Q: How does an antibody grip a site where greasy side chains lie among acidic and basic ones? It has to cover the former without stranding the charges away from water.

The target is a bacterial toxin: MKPINWNSDKNVALKIERGVSFEEVLVAISQGALLDVVIHPNEEKYQNQRIFIVRIRGYAYLVPFVETDGEIFLKTVIPSRNATKRYISKGKNNE

The starting Fv is: VH: QVQLVQSGAEVKKPGASVKVSCKAFGYSFLYYITHWVRQAPGQGLEWVGWILPRFGFTNYAQKFQGRVTMTRDTSISTAYMELSRLRSDDTAVYYCARRHQGGPGLAIWGQGTMVTVSS VL: DIQMTQSPSSVSASVGDRVTIACRASESVYSALNWYQQRPGKAPQLLIYAADNLESGVPSRFSGSGSGTDFTLTINSLQPEDFATYYCQQSFNVPFTFGGGTKLEIK

Computed backbone of the complex, before any changes:
Amino acid sequence: MKPINWNSDKNVALKIERGVSFEEVLVAISQGALLDVVIHPNEEKYQNQRIFIVRIRGYAYLVPFVETDGEIFLKTVIPSRNATKRYISKGKNNE
Amino acid sequence: QVQLVQSGAEVKKPGASVKVSCKAFGYSFLYYITHWVRQAPGQGLEWVGWILPRFGFTNYAQKFQGRVTMTRDTSISTAYMELSRLRSDDTAVYYCARRHQGGPGLAIWGQGTMVTVSS
Amino acid sequence: DIQMTQSPSSVSASVGDRVTIACRASESVYSALNWYQQRPGKAPQLLIYAADNLESGVPSRFSGSGSGTDFTLTINSLQPEDFATYYCQQSFNVPFTFGGGTKLEIK
Repeated sequence: MKPINWNSDKNVALKIERGVSFEEVLVAISQGALLDVVIHPNEEKYQNQRIFIVRIRGYAYLVPFVETDGEIFLKTVIPSRNATKRYISKGKNNE
Repeated sequence: QVQLVQSGAEVKKPGASVKVSCKAFGYSFLYYITHWVRQAPGQGLEWVGWILPRFGFTNYAQKFQGRVTMTRDTSISTAYMELSRLRSDDTAVYYCARRHQGGPGLAIWGQGTMVTVSS
Repeated sequence: DIQMTQSPSSVSASVGDRVTIACRASESVYSALNWYQQRPGKAPQLLIYAADNLESGVPSRFSGSGSGTDFTLTINSLQPEDFATYYCQQSFNVPFTFGGGTKLEIK
């Protein structure tokens, strides 16, 4: 299995600013909370990037990643209201 | 068009293993999660597990942990489910299914593979 | 594991009737609940995903509602092709458990 890596400084920033970590992404995937894998919508700017959509603590997160021969490199972890609505909960406004 | 085609029916004795194949057509096999679901005769549906073919990530229902192995051959767009130490209550139709693109739910199903376990 | 309880286990109805099938989860699955139709001898087919979204090609007489633990599938004005078994499934947490099924029979 190809190793999964990330920038350690980015991971620290995610913990501080968003209360989430790349380790939590790995735990979510291992626990079967991988909701989908999609192509990055801005293919021109983010060539060969795909996005894991994962559930963490009842919310959906987008995890852009780049795959090379040697690794899967996670770029960031972004909370997504749209993915949460699509895969988890629509919220009361959209009922 | 988009379809999943499974291997043929199998008859096994208790204690044996079975390996069911699921070949994908008409879509990018690597990045769609493939689910396995079984149905004993006259019974409901039971989720067995899933595999993400590109990376080989798997997740199995606890009751199958240690007996089931899900694999794939990306060169022929085929997923496999192997169940070992078969018992008579493993007799079921085994389905592979693919998740909805951009949403939950199993949108595409294989035709099913009957596995019969009898002495 | 999240237990999914369907009721009724079977129902007899006539063409043109309205039928409601209930599904209850043992803990909240939010809106991560899907509905399937299975005809005898066939693989299941997705009808509704994420509680209330109609799958492409599914007739509008099918609808889903609910959130949290309580969900319903409603079929308005039953057609002959609707006599089948219906399953709910939660897709919130593995194992992605199914309900026990509801067999819809012609009266």

A: It needs to match both shape and charge. All structures and binding effects here are computed, and only experiments could confirm them. Numbering runs sequentially along each chain, not by an antibody scheme.

Q: Is VH p.Phe57Trp bad news for binding?

A: No, predicted binding rises. In CDR-H2, Phe57 lies against target Met1, Ile4, Ile29 and Phe52. Tryptophan loses Met1 in this model but keeps the others and adds Leu34 and Ile72. Its larger ring probably fills this hydrophobic patch more completely. This variant becomes the parent sequence, on which the next round builds.

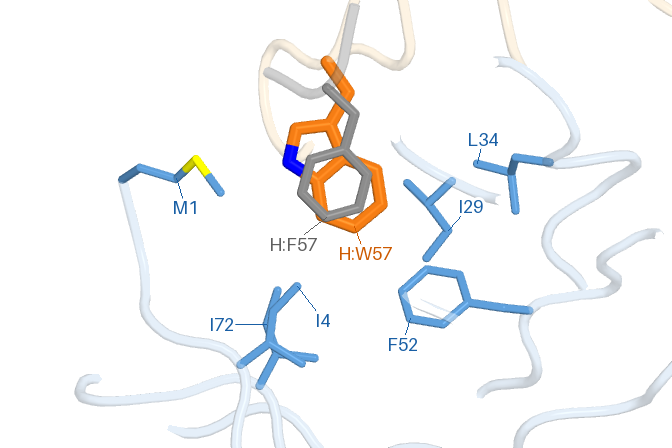
VH p.Phe57Trp, old side chain gray and new orange, with target residues including Ile29, Leu34, Phe52 and Ile72 in blue. In every panel, a dashed line is a polar contact in that particular model; the description keeps to bonds found in a majority of the models.

Q: If we make VL p.Ser31Asp, do we lose affinity?

A: No, predicted affinity holds about level. This CDR-L1 residue makes a backbone-to-backbone hydrogen bond with target Ile88, which needs no particular side chain. Aspartate keeps it, touches target Ser89 and bonds to the Lys90 backbone, without evident benefit. Serine stays.

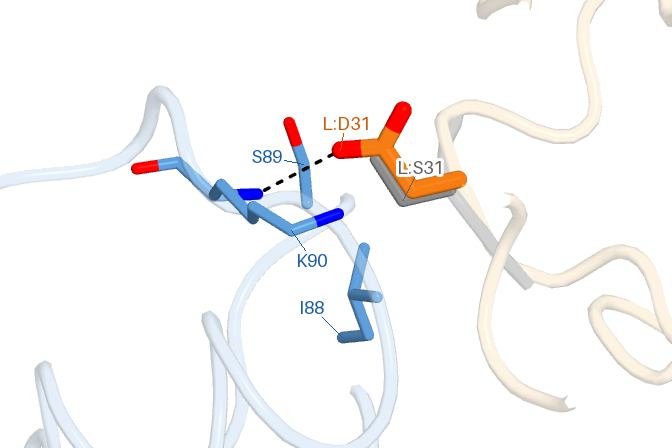
VL p.Ser31Asp beside target Ile88, Ser89 and Lys90.

Q: Is binding enhanced by VH p.Phe55Ile?

A: No, it is predicted to diminish. Phe55 in CDR-H2 rests against target Phe52, Phe65, Glu67 and Ile72. Isoleucine loses Phe65, and new contacts elsewhere don't compensate. A flat ring seems to suit this partly aromatic surface better than a short branched chain, and phenylalanine is kept.

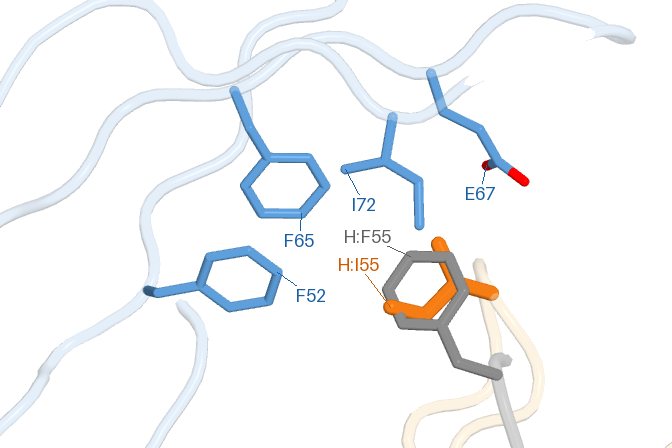
VH p.Phe55Ile with target Phe52, Phe65, Glu67 and Ile72.

Q: Would VH p.Pro104Ile + VL p.Tyr30Leu be a gain or a loss?

A: A large predicted loss, so neither is kept. In CDR-H3, isoleucine touches target Tyr87 as proline does, but nearby VH Gly102 loses its backbone hydrogen bond to target Arg86. In CDR-L1, leucine retains target Ile88 and trades Ser89 for Gly58. An altered loop shape or the missing aromatic ring could be responsible.

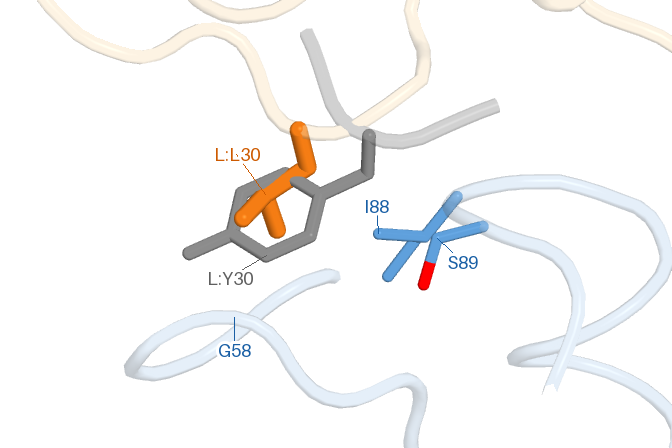
VL p.Tyr30Leu near target Gly58, Ile88 and Ser89.

Q: Is VL p.Phe92Tyr a favourable change?

A: Yes, the prediction is favourable, and it joins the parent sequence. Either ring at this CDR-L3 position lies against target Arg55 and Ile88, while the backbone hydrogen-bonds to Arg55. The hydroxyl may suit the polar surroundings, but the unchanged contacts don't explain the gain.

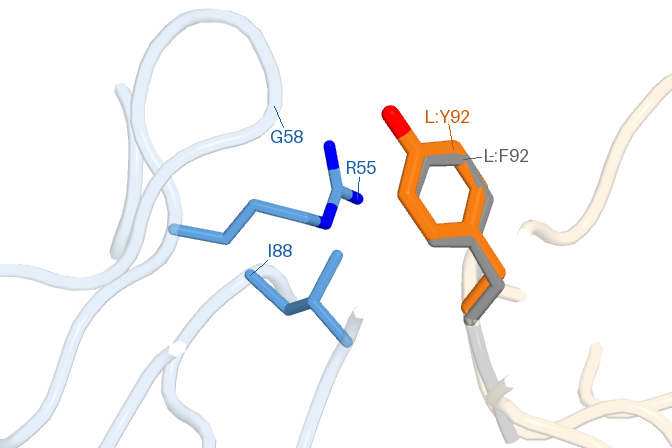
VL p.Phe92Tyr beside target Arg55, Gly58 and Ile88.

Q: Is VH p.Leu52Phe + VL p.Tyr92Trp bad news?

A: Yes, modelled binding suffers badly. In CDR-H2, phenylalanine adds target Leu34 to leucine's contact with Val37, while VL Trp92 adds target Gly58. However, VH Tyr31 loses touch with Val37. The extra bulk may crowd the interface, though neither change can be blamed individually. Both are dropped.

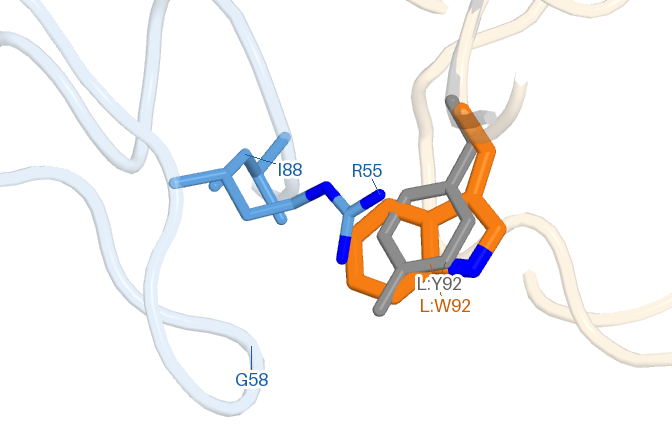
VL p.Tyr92Trp with target Arg55, Gly58 and Ile88.

Q: Do we lose affinity with VH p.Phe55Tyr?

A: No, computed affinity is about the same, and the parent sequence stands. Tyrosine gives up target Phe65 and gains a hydrogen bond to Glu67. Isoleucine also loses Phe65 yet fares worse, which suggests that the retained ring, the new bond or both make the difference.

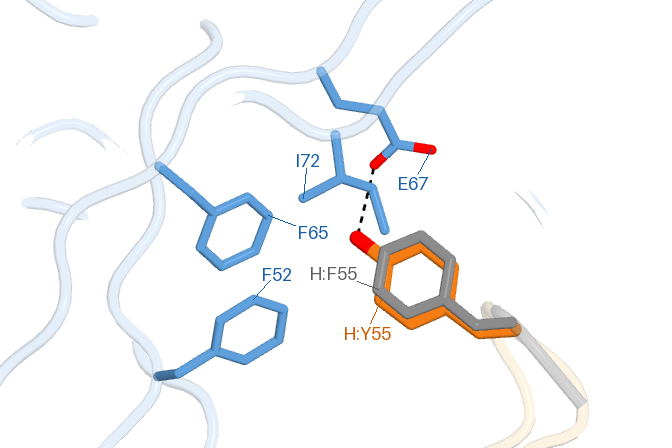
VH p.Phe55Tyr among target Phe52, Phe65, Glu67 and Ile72.

Q: Does VL p.Tyr92Glu enhance binding?

A: No, predicted binding is greatly diminished. The complex can't be placed reliably, so glutamate's contacts are unknown. An acid beside target Arg55 looks attractive, but it removes the ring covering both that arginine and Ile88, which probably matters more. Tyrosine remains.

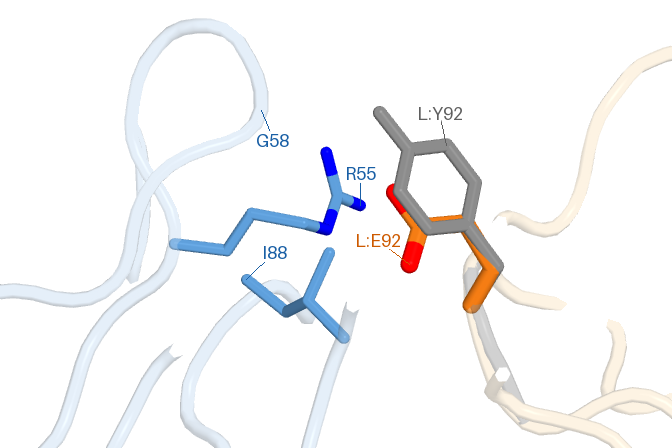
VL p.Tyr92Glu laid onto the parent sequence's pose, near target Arg55 and Ile88.

Q: Is VH p.Trp57Phe + VL p.Tyr30Asp a gain or a loss?

A: A heavy computed loss, with no trustworthy binding geometry, so both are discarded. The first change undoes the gain of round one. The second puts a small charged group where tyrosine lies against target Ile88 and Ser89. Both plausibly hurt, in unknown shares.

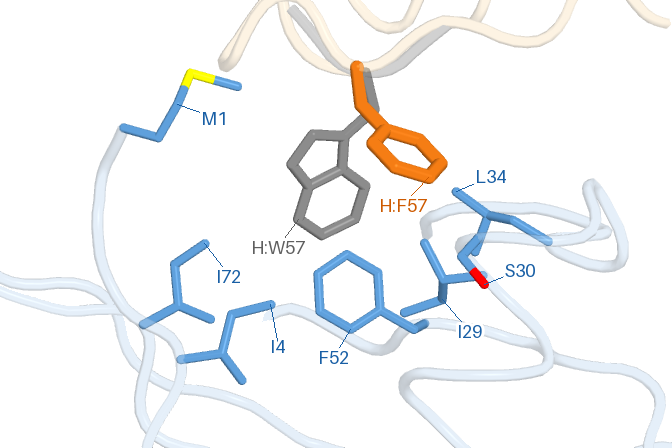
VH p.Trp57Phe overlaid on the parent sequence's pose, with target Ile29, Leu34, Phe52 and Ile72.

Q: Could you say whether VH p.Pro104Thr + VL p.Asn53Asp is favourable?

A: Yes, it is predicted to be, and both enter the parent sequence. In CDR-L2, aspartate turns a hydrogen bond with target Lys90 into a salt bridge, alongside the one from VL Asp52. VH Thr104 only grazes target Tyr87. Backbone hydrogen bonds also disappear, from VH Gly102, VH Gly103 and VL Ala32 to target Arg86, Tyr87 and Ile88 respectively. The charge pairing may outweigh those losses, but neither change is assessed alone.

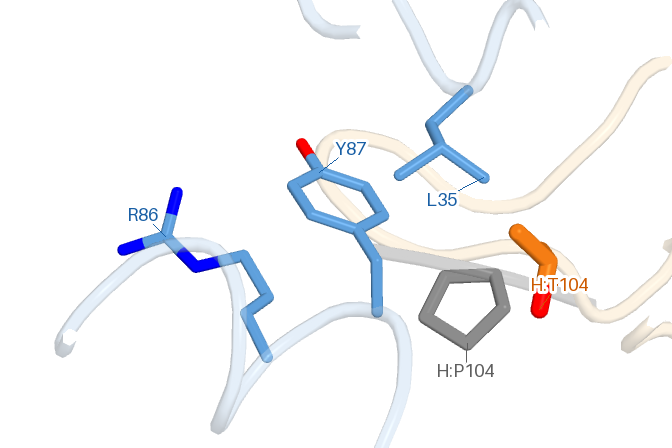
VH p.Pro104Thr near target Leu35, Arg86 and Tyr87.

Q: Does VH p.Arg99Asn spell trouble for binding?

A: No, the prediction is roughly neutral. Arg99 in CDR-H3 forms a salt bridge with target Asp36, which asparagine scarcely reaches. Meanwhile VH Gly102 regains its bond to target Arg86, perhaps offsetting the loss. With no clear gain, arginine stays.

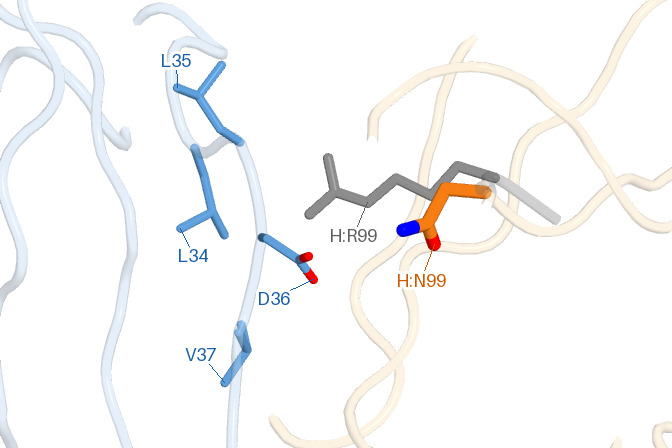
VH p.Arg99Asn beside target Leu35, Asp36 and Val37.

Q: If we make VL p.Ser31Asn, does affinity fall?

A: No, it is expected to hold. In the current parent sequence, serine already touches target Ser89 and bonds to the backbones of Ile88 and Lys90. Asparagine keeps all this and also leans on Lys90, apparently to little effect. It isn't adopted.

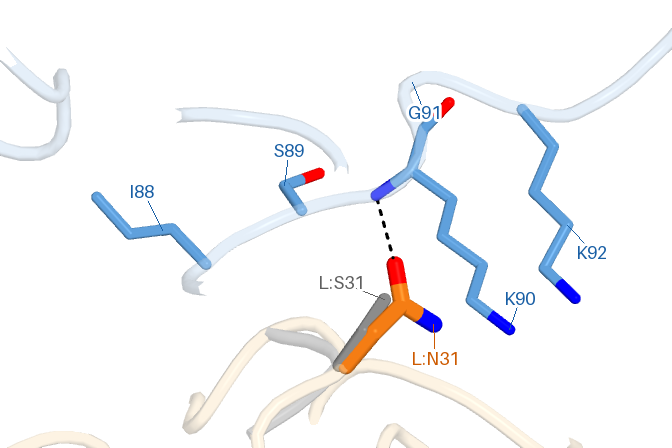
VL p.Ser31Asn along target Ile88, Ser89 and Lys90.

Q: Is binding enhanced by VH p.Trp57Ser + VH p.Arg99Asn?

A: No, modelled binding drops sharply, and no dependable structure emerges. Because the change at VH 99 is neutral alone, losing tryptophan is the likely cause: small, polar serine would leave the target's hydrophobic patch uncovered. Neither is carried forward.

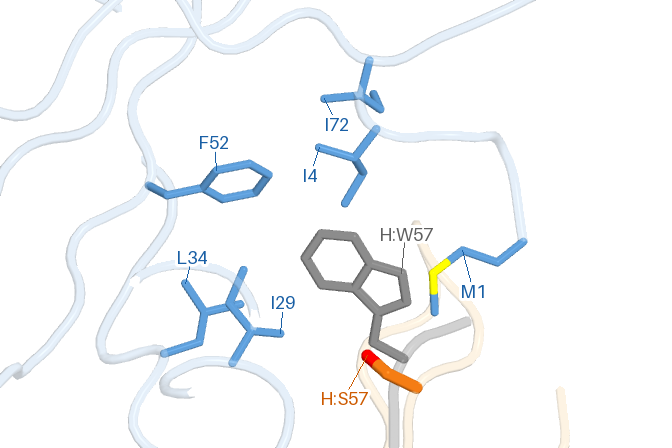
VH p.Trp57Ser superimposed on the parent sequence's pose, with target Ile4, Ile29, Leu34 and Phe52.

Q: Would VL p.Ser31Thr be a gain or a loss?

A: Neither, by prediction. Threonine preserves serine's hydrogen bonds, adds one to the target Ile88 backbone, and rests on Lys90 instead of Ser89. This position seems to work mainly through its backbone, and serine is retained.

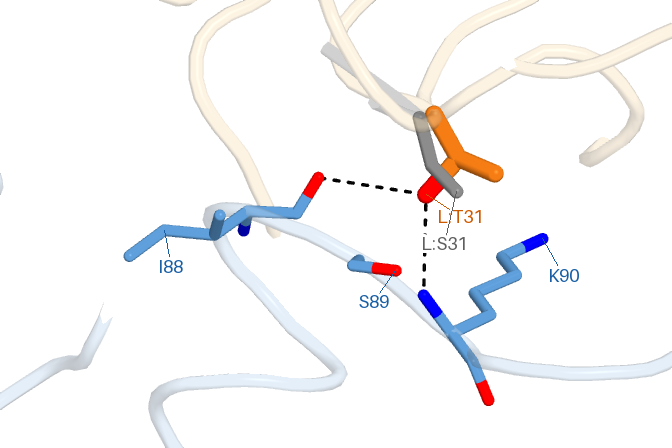
VL p.Ser31Thr with target Ile88, Ser89 and Lys90.

Q: Is VH p.Trp57Leu a favourable change?

A: No, it is computed to be unfavourable. In the parent sequence, tryptophan spans target Met1, Ile4, Ile29, Leu34, Phe52 and Ile72. Leucine reaches only Ile29, though VH Phe55 picks up Met1. Being hydrophobic is apparently not enough without breadth, so tryptophan stays.

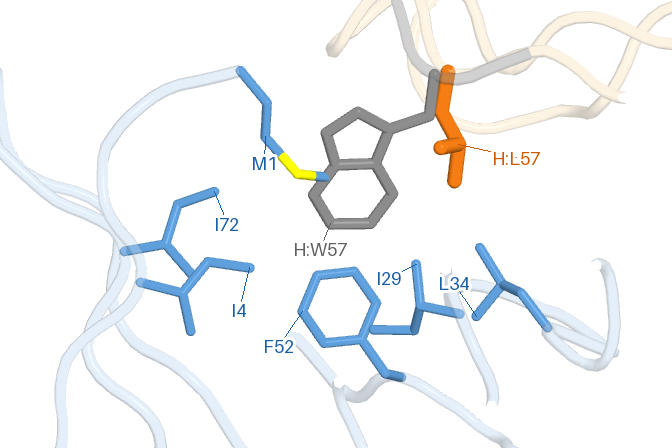
VH p.Trp57Leu facing target Met1, Ile4, Ile29, Leu34, Phe52 and Ile72.

Q: Which design ranks highest overall?

A: The one carrying VH p.Phe57Trp + VH p.Pro104Thr + VL p.Asn53Asp + VL p.Phe92Tyr. It is predicted to bind far better than the start, with a confidently modelled interface.

Its sequence is: VH: QVQLVQSGAEVKKPGASVKVSCKAFGYSFLYYITHWVRQAPGQGLEWVGWILPRFGWTNYAQKFQGRVTMTRDTSISTAYMELSRLRSDDTAVYYCARRHQGGTGLAIWGQGTMVTVSS VL: DIQMTQSPSSVSASVGDRVTIACRASESVYSALNWYQQRPGKAPQLLIYAADDLESGVPSRFSGSGSGTDFTLTINSLQPEDFATYYCQQSYNVPFTFGGGTKLEIK

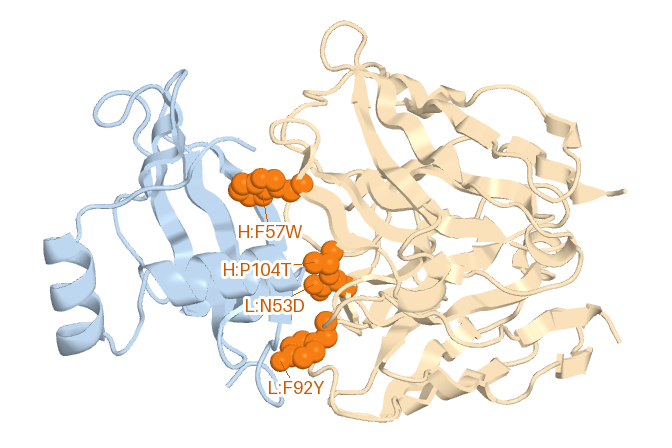
The final complex, target pale blue and antibody pale orange, with side chains that differ from the start as orange spheres.

Q: So what does this target want from a binder?

A: The predictions favour broad aromatic side chains over its hydrophobic patch: tryptophan at VH 57, and phenylalanine or tyrosine at VH 55. Around target Arg55 and Ile88 they favour tyrosine at VL 92, and probably at VL 30, though the latter is only changed in pairs.

Among the charges, the best model sets VL Asp52 and Asp53 against target Lys90, with the support for Asp53 coming jointly with VH Thr104. VH Tyr31 and Arg54 engage target Glu67 but are never varied. VL 31 accepts several small polar residues, and VH 99 tolerates asparagine.

The predictions argue against smaller, non-aromatic residues at VH 55 or 57, glutamate at VL 92, and enlarging VH 52 and VL 92 together. Extra contacts alone don't ensure better predicted binding.